# A minibinder at the strands and helix of a bacterial membrane protein

A methionine on one of the target's strands offered a binder two kinds of contact: a flexible, nonpolar side chain to pack against and a backbone available for hydrogen bonding. The target was an integral membrane protein from Pseudomonadota, possibly a single domain of it, and its partner was a 73-residue minibinder. All structures and outcomes described here came from computation, and none from experiment.

Target sequence: MFGMRKQPPIRTLVGEGTVIEGEIRFSEGLRIDGRVMGNVLALGDERNLLVIGEKASIAGRVKAGHVIVNGEVRGPLESDELLELQPKARIEGNVRYERLEMHQGAQVNGELRPLASEDKPALRLAANAVLSAVGHNTRAIPDRESQESP

Starting binder sequence: SRQTYNLILPYKLGGKSYRFDEEVKMTQKELNLYLRAFHALQKVLEKRGIDLTPEQMRQAFMKAFQEMMKEEQ

Computed backbone of the complex, before any changes:
Amino acid sequence: MFGMRKQPPIRTLVGEGTVIEGEIRFSEGLRIDGRVMGNVLALGDERNLLVIGEKASIAGRVKAGHVIVNGEVRGPLESDELLELQPKARIEGNVRYERLEMHQGAQVNGELRPLASEDKPALRLAANAVLSAVGHNTRAIPDRESQESP
Amino acid sequence: SRQTYNLILPYKLGGKSYRFDEEVKMTQKELNLYLRAFHALQKVLEKRGIDLTPEQMRQAFMKAFQEMMKEEQ
């Protein structure tokens, strides 16, 4: 089973009222309640946790393993273990995730894409669904080199 | 365990931008399948160069999602 069962401790806090301009690189656990204008990036391959508080705002790239979003992220977000979007989460940007827990009220204005590079069962079912929709409502024209007249 | 989600899912057909702007009621497991179906459908349309009408897109999406739900049962 992919995923983490134990969370690392929070060792770093960016408190409410704190403004950081620049890149934060962290290990283990980081909680942000302030404003960050820059990237927030987990270091190394050890398990890590990023908690973005309700009043927090990050304008930049976010990359970590386990990410819990309660506040605002403006920029691309990548979570390679578990992404939790809490009810007040607001994300403007593209999101890449391994596992997603999205709670009622969370908003993402951008693409939500799994990190998995290929989802063969889903691709097979999607391809069949496309063929069914085309055959049901239009002429079967597989590409533009096919006959175009009735 | 069923919750209401407000989803905005952008996609492109024939160079034009569209989006599903939907309120859906489902479990988190169902939401994951819903998003997998949406992403897979976009990938198929891109790779095969198939243009659909918005109505065909909705029909294909719902069918893909329904089939994924059946396989997970």

That methionine was target M102, which met the binder's first strand and first helix. This helix ran on past target R113, P114 and D119, then joined the binder's second helix against a largely nonpolar target helix spanning A122 to A133. Throughout, residues numbered up to 73 are the binder's and those above 90 are the target's.

A script chose the mutations. Each candidate was built on the current lead and compared with it, and its mutations were kept only if it took over as lead.

## Candidate 1: Q28V and A60K

With Q28V and A60K, the binder's predicted grip on the target loosened. Q28, in the first helix, had packed against target E101 and M102 and hydrogen-bonded to the M102 backbone. A60, in the second helix, had rested against A129 and V130. Valine cannot make that side-chain bond, and lysine brings bulk and charge to a nonpolar spot. Either could have been responsible, and the model found no reliable pose.

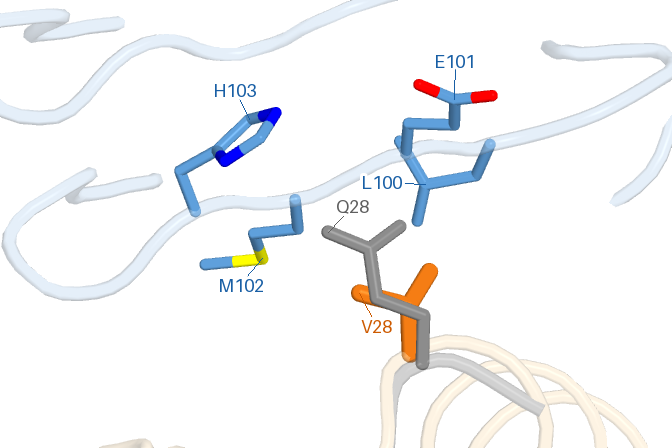
Q28V, laid onto the earlier pose near target E101 and M102, with the old side chain gray, the new one orange and target residues blue. Only one of the repeated predictions is pictured each time, with dashes for its possible hydrogen bonds; the discussion ignores those that don't recur across predictions.

## Candidate 2: Q28N, H39Y and Q56R

Once the binder acquired Q28N, H39Y and Q56R, the complex was predicted to be more stable. The shorter N28 still packed against target E101, though it lacked the M102 contacts in this model. Y39, in the first helix, lay against R113 and P114 as histidine had. In the second helix, R56 reached T138, which glutamine had only grazed, while A60 lost V130. These contacts singled out no cause, and all three mutations entered the current lead.

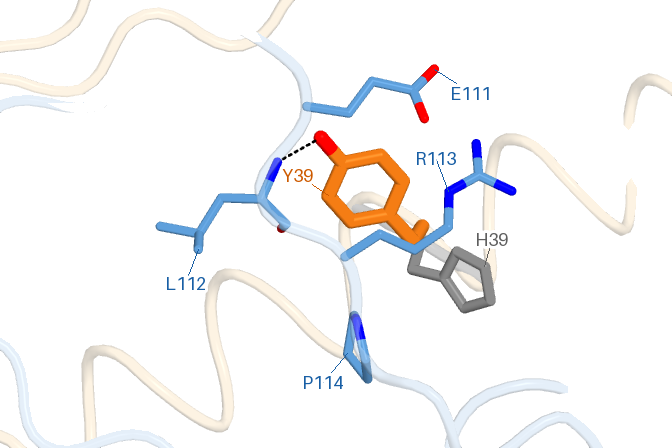
H39Y beside target R113 and P114.

## Candidate 3: K16R, L31I and Y39E

Predicted affinity after K16R, L31I and Y39E was sharply reduced. K16, on the second strand, had been peripheral, but L31 in the first helix had packed against target M102, and Y39 against R113 and P114. Isoleucine branches closer to the backbone, and glutamate offers no ring to lay against proline. Either change may have spoiled the fit, but no dependable pose emerged to show it.

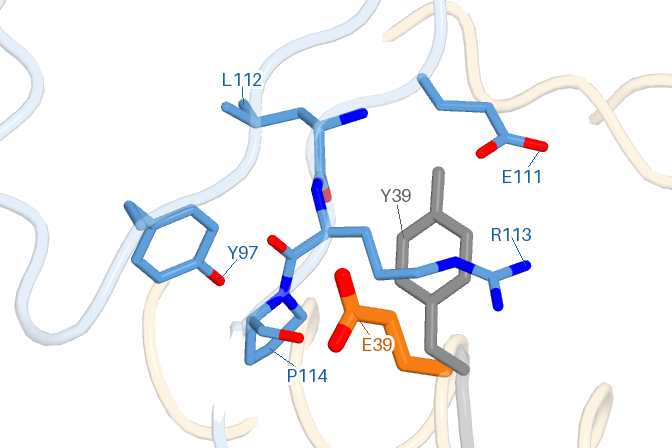
Y39E, superimposed on the earlier pose, near target L112, R113 and P114.

## Candidate 4: Y5F

Against the current lead, Y5F won on predicted affinity. Y5, on the first strand, had packed against target M102 and H103 and hydrogen-bonded to the M102 backbone. Phenylalanine gave up the bond and kept both packing contacts. The ring was evidently the useful part, perhaps because the hydroxyl's bond did not repay the cost of shedding water. F5 was carried forward.

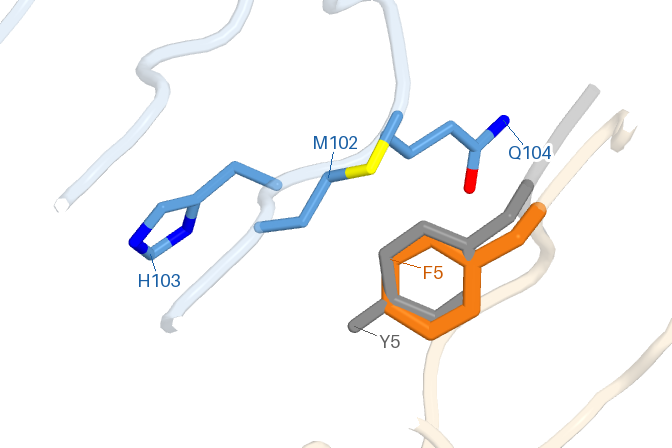
Y5F next to target M102, H103 and Q104.

## Candidate 5: N32Q

With N32Q, modelled binding got much worse. N32, in the first helix, had both packed against target L100 and hydrogen-bonded to its backbone, whereas glutamine kept only the bond. An extra methylene may have made the same bond harder to accommodate at this spacing.

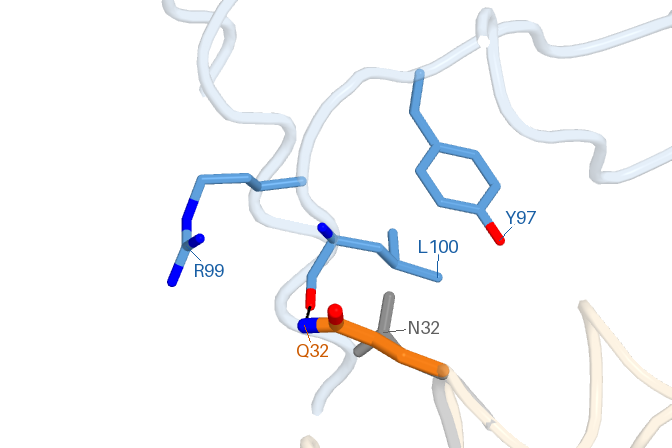
N32Q near target Y97, R99 and L100.

## Candidate 6: L31E and I50L

For the variant with L31E and I50L, the computed strength of binding shrank greatly. L31 had covered target M102, and I50, in the loop between the helices, had met V130. No credible pose remained. Placing a carboxylate against methionine seemed the likelier fault, although it was not tested apart from the milder loop mutation.

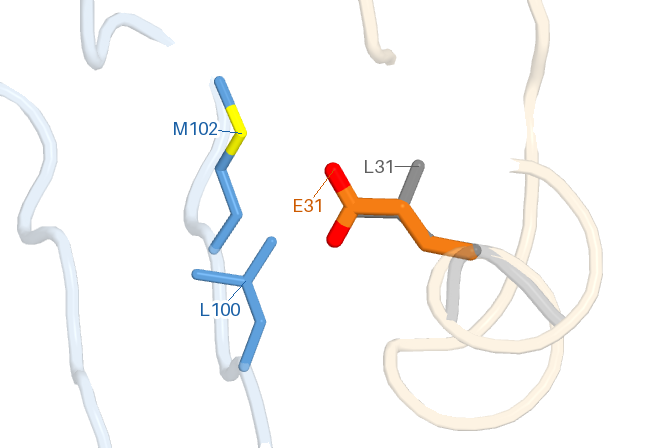
L31E, overlaid on the earlier pose, beside target L100 and M102.

## Candidate 7: R36Q

The predicted grip of the R36Q variant loosened greatly. R36, in the first helix, had formed a salt bridge with target D119. Neutral glutamine packed against P114 and L123 instead, and the binder shifted, trading contacts at A122, L123 and A126 for others at A127, L131 and V134. The salt bridge had probably helped to fix the binder's position along the target helix.

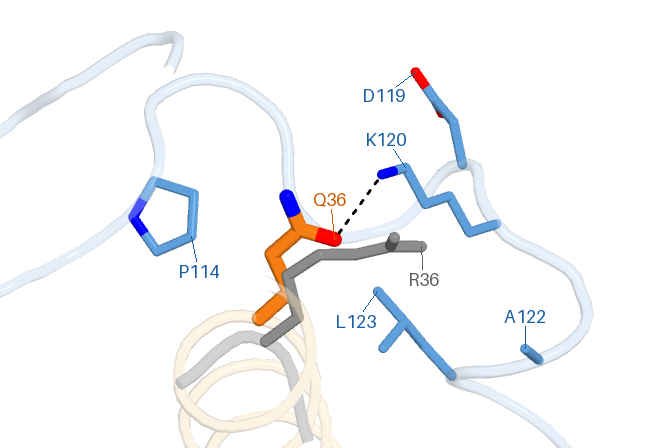
R36Q among target P114, D119 and L123.

## Candidate 8: N28D, L35S and K43I

Given N28D, L35S and K43I, the complex was expected to be far less stable. All three lay in the first helix. In the current lead, N28 hydrogen-bonded to the target's M102 backbone and touched E101, L35 packed against L112, and K43 bonded to the S117 backbone and touched L123. Aspartate put like charges together, serine removed nonpolar bulk, and isoleucine had no side-chain donor. The model could not place the binder with confidence, and the blame could not be divided.

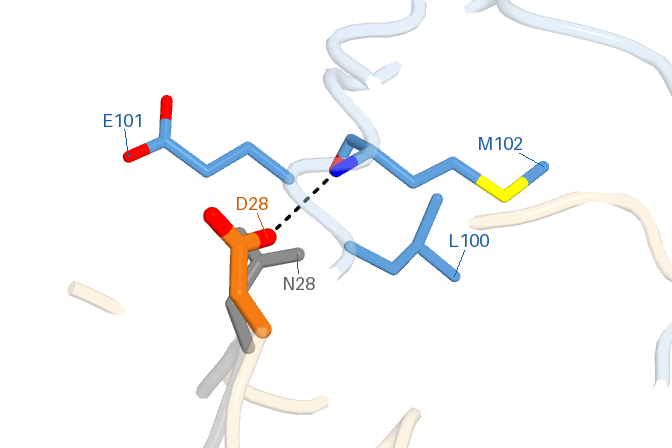
N28D near target L100, E101 and M102.

## Candidate 9: Y39H and R56Q

Predicted affinity after Y39H and R56Q was essentially unchanged. Histidine packed against target R113 and P114, where tyrosine had touched R113, and glutamine preserved arginine's hydrogen bond to the A133 backbone while also packing there. Since this pair undid two of the second candidate's mutations, Q28N was the likeliest source of that earlier gain. The current lead kept Y39 and R56.

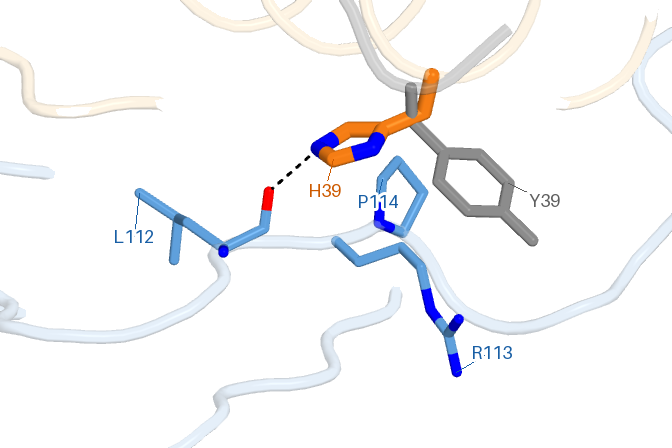
Y39H against target L112, R113 and P114.

## Candidate 10: L52F

L52F roughly tied with the current lead on predicted affinity. Leucine in this loop had only brushed target V134, while phenylalanine spread across V130, A133 and V134. However, I50 lost V130 and R56 lost its bond to A133. The ring seemed to replace existing contacts more than add to them, and L52 stayed.

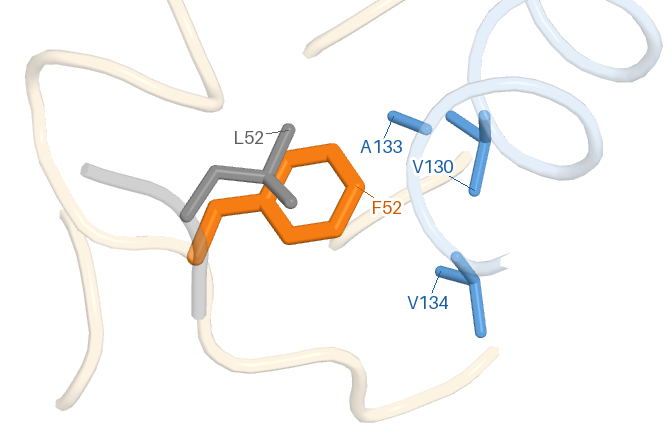
L52F facing target V130, A133 and V134.

## Candidate 11: P10H, N32V and E71S

When P10H, N32V and E71S came together, predicted binding got far worse. P10, on the first strand, had only skimmed target G110. Valine could not supply N32's bond to L100, and serine was ill suited to replace E71 of the second helix, which had paired with R124 and packed against L125. Both losses were plausible causes, but the pose was too uncertain to interpret.

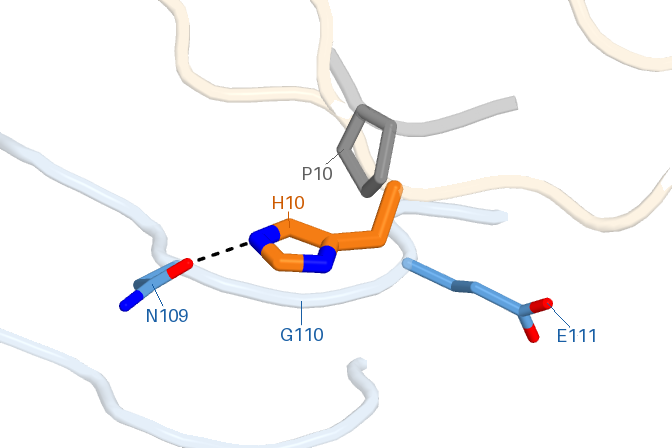
P10H near target N109, G110 and E111.

## Candidate 12: N32Y, R36M and L45Q

With N32Y, R36M and L45Q, the predicted strength of binding fell steeply. These first-helix positions had provided the bond to target L100, the salt bridge to D119 and packing against V130. The mutations respectively added bulk, removed a charge and made a nonpolar contact polar. Any might have sufficed, and no convincing pose was found.

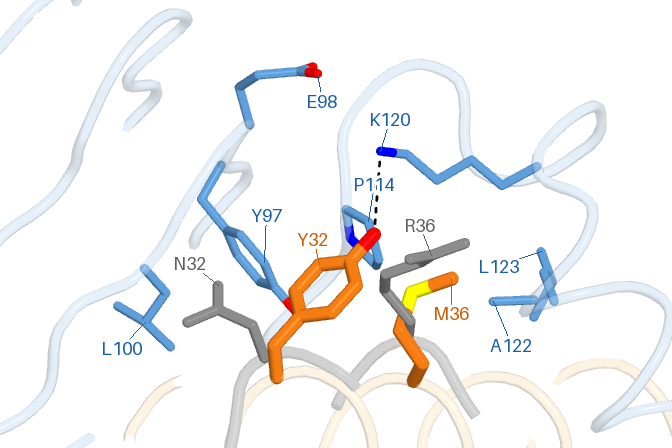
R36M and N32Y with target L100, P114, A122 and L123.

## Candidate 13: R36K, R48K and A60P

The modelled grip loosened with R36K, R48K and A60P. K36 retained a positive charge but packed against target A122 instead of pairing with D119, suggesting that arginine's reach or shape mattered. K48, late in the first helix, remained marginal. P60 added A133 to its contact with A129, though proline can distort a helix. A40, I50 and R56 also lost contacts, so lysine at 36 could not be blamed alone.

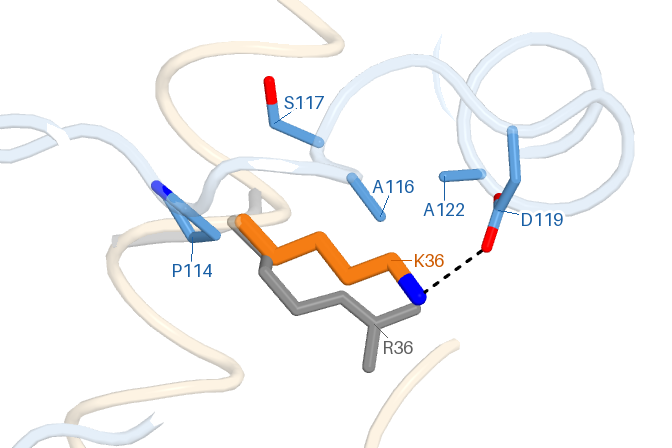
R36K near target S117, D119 and A122.

## Candidate 14: L45F

Carrying L45F, the binder was predicted to form a much less stable complex. Leucine had packed against target V130, and with phenylalanine no trustworthy pose was obtained. Both residues are nonpolar, so the larger, rigid ring probably did not fit, either at the interface or within the binder.

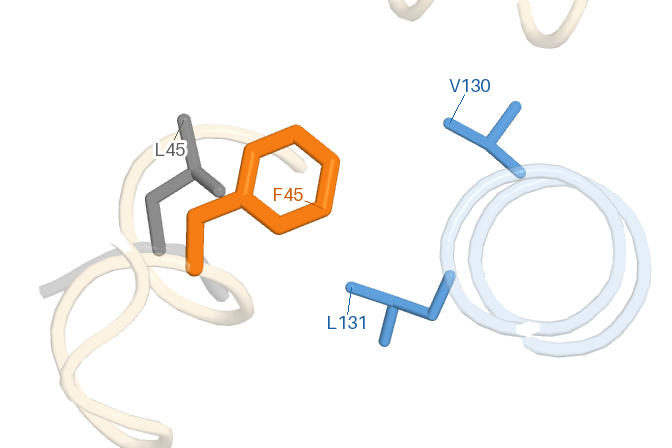
L45F by target V130 and L131.

## Candidate 15: F5A

Computed affinity after F5A was reduced. The ring had covered target M102 and H103, whereas alanine made no lasting contact. Binder L7 moved against M102, but T4 lost its backbone bond to Q104 and R56 its bond to A133. Together with Y5F, this suggested that position 5 contributed mainly through nonpolar surface.

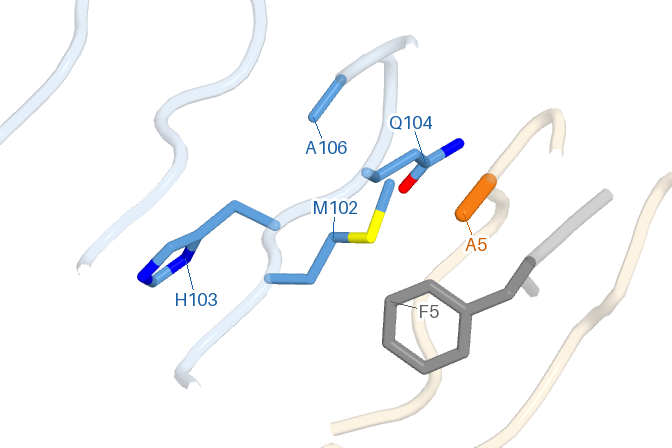
F5A alongside target M102, H103 and Q104.

## Candidate 16: Q42E, D51E and A64V

The variant with Q42E, D51E and A64V beat the current lead on predicted affinity. Q42 in the first helix had made no stable contact, but glutamate formed a salt bridge with target R113. In the second helix, valine packed against L125 and A126, which alanine had scarcely reached. Loop position 51 stayed clear of the target. L52 gained a contact, while R56, A60 and E71 each lost one. The charge pair and fuller packing were both plausible contributors, and all three mutations were retained.

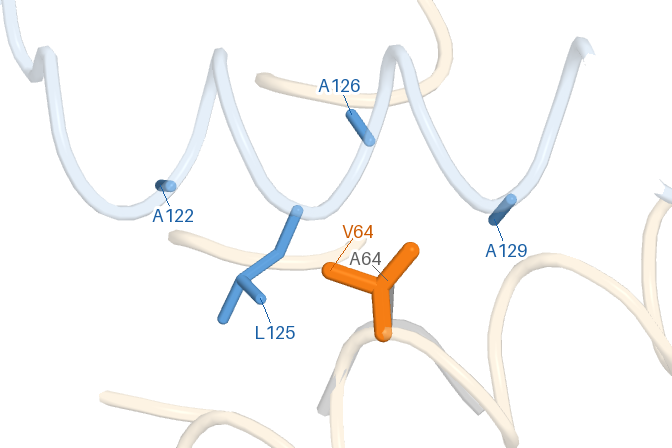
A64V against target L125, A126 and A129.

## Candidate 17: I8L, N32Y and T53Y

With I8L, N32Y and T53Y, modelled binding became much worse. I8 on the first strand had lain lightly against target V108 and G110, and T53 in the loop had made no regular contact. No pose was well supported. Suspicion fell on tyrosine replacing the small amide bonded to L100, although that mutation was never tested alone.

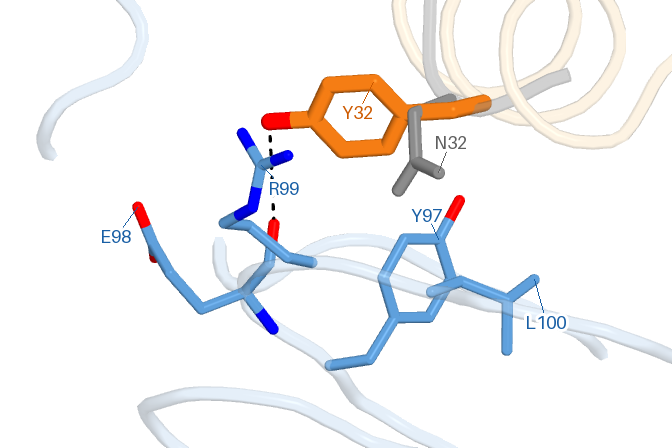
N32Y near target Y97, R99 and L100.

## Candidate 18: N32Q

For N32Q, now made on the updated lead, the predicted strength of binding shrank. Glutamine kept the bond to the target's L100 backbone and added packing that asparagine lacked in this background. The contacts therefore did not explain the loss. It was less severe than before, but again favored the shorter amide.

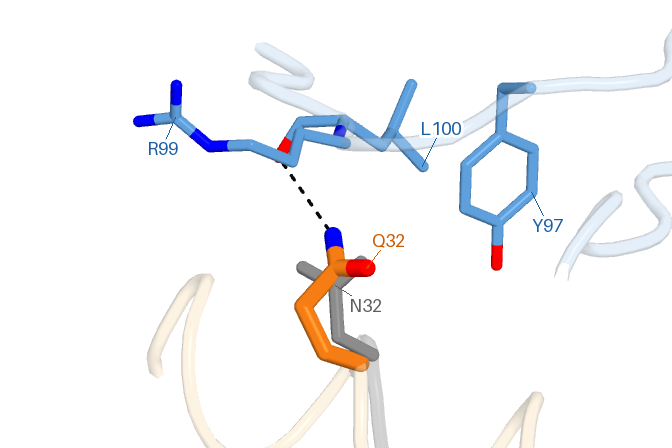
N32Q in the updated lead, beside target Y97, R99 and L100.

## Candidate 19: D21K and R48M

With D21K and R48M, the predicted grip tightened. Position 21, on the second strand, had no persistent target contact before or after. R48 had only skirted target A127 and L131, whereas methionine packed against V130 and L131. Elsewhere I8 gained G110, while T4, F5 and M68 each lost a contact. A flexible, uncharged side chain plausibly suited this nonpolar patch, though the charge reversal at 21 may also have contributed. Both mutations were kept.

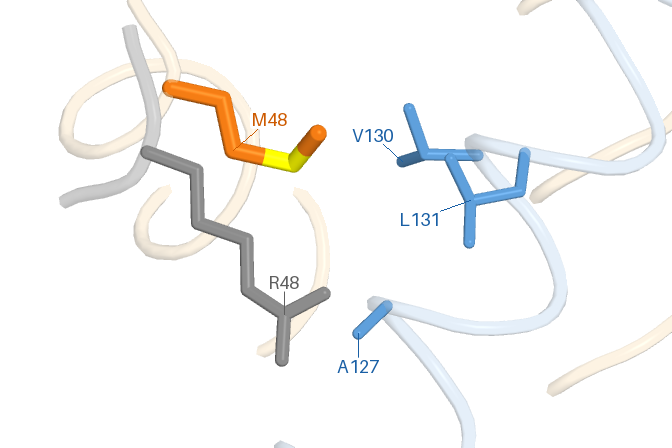
R48M next to target A127, V130 and L131.

## The resulting design

Candidate 19 was the best overall, with a confidently modelled interface and far better predicted binding than the starting design. It carried Y5F, D21K, Q28N, H39Y, Q42E, R48M, D51E, Q56R and A64V.

Final binder sequence: SRQTFNLILPYKLGGKSYRFKEEVKMTNKELNLYLRAFYALEKVLEKMGIELTPERMRQAFMKVFQEMMKEEQ

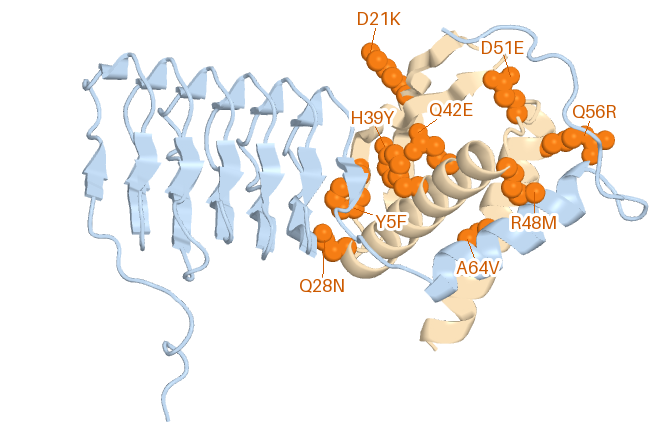
The whole final complex, with the target pale blue, the binder pale orange and side chains differing from the start as orange spheres.

## What the target asked of a binder

Along the target's strands, the predictions favored nonpolar cover for M102 from binder F5 and L31, together with short amides at 28 and 32 bonding to the M102 and L100 backbones. In the middle of the site they favored arginine at 36 opposite D119, and a ring at 39, either tyrosine or histidine, against R113 and P114. On the target helix they favored aliphatic side chains, with A40, L41, V44 and L45 meeting the surface from A122 to V130. M48 and V64 extended that packing and E42 paired with R113, but each arrived alongside other mutations, so its own worth was less certain.

The clearest things to avoid, according to the predictions, were removing the ring at 5, lengthening the amide at 32, replacing the arginine at 36 with glutamine and putting phenylalanine at 45. Combined mutations also cautioned against acids at 28, 31 and 39, and against lysine or proline at 60. Extra contacts alone did not ensure a predicted gain, and the modelled interface fared best when new ones left the bond to L100 and the salt bridge to D119 in place.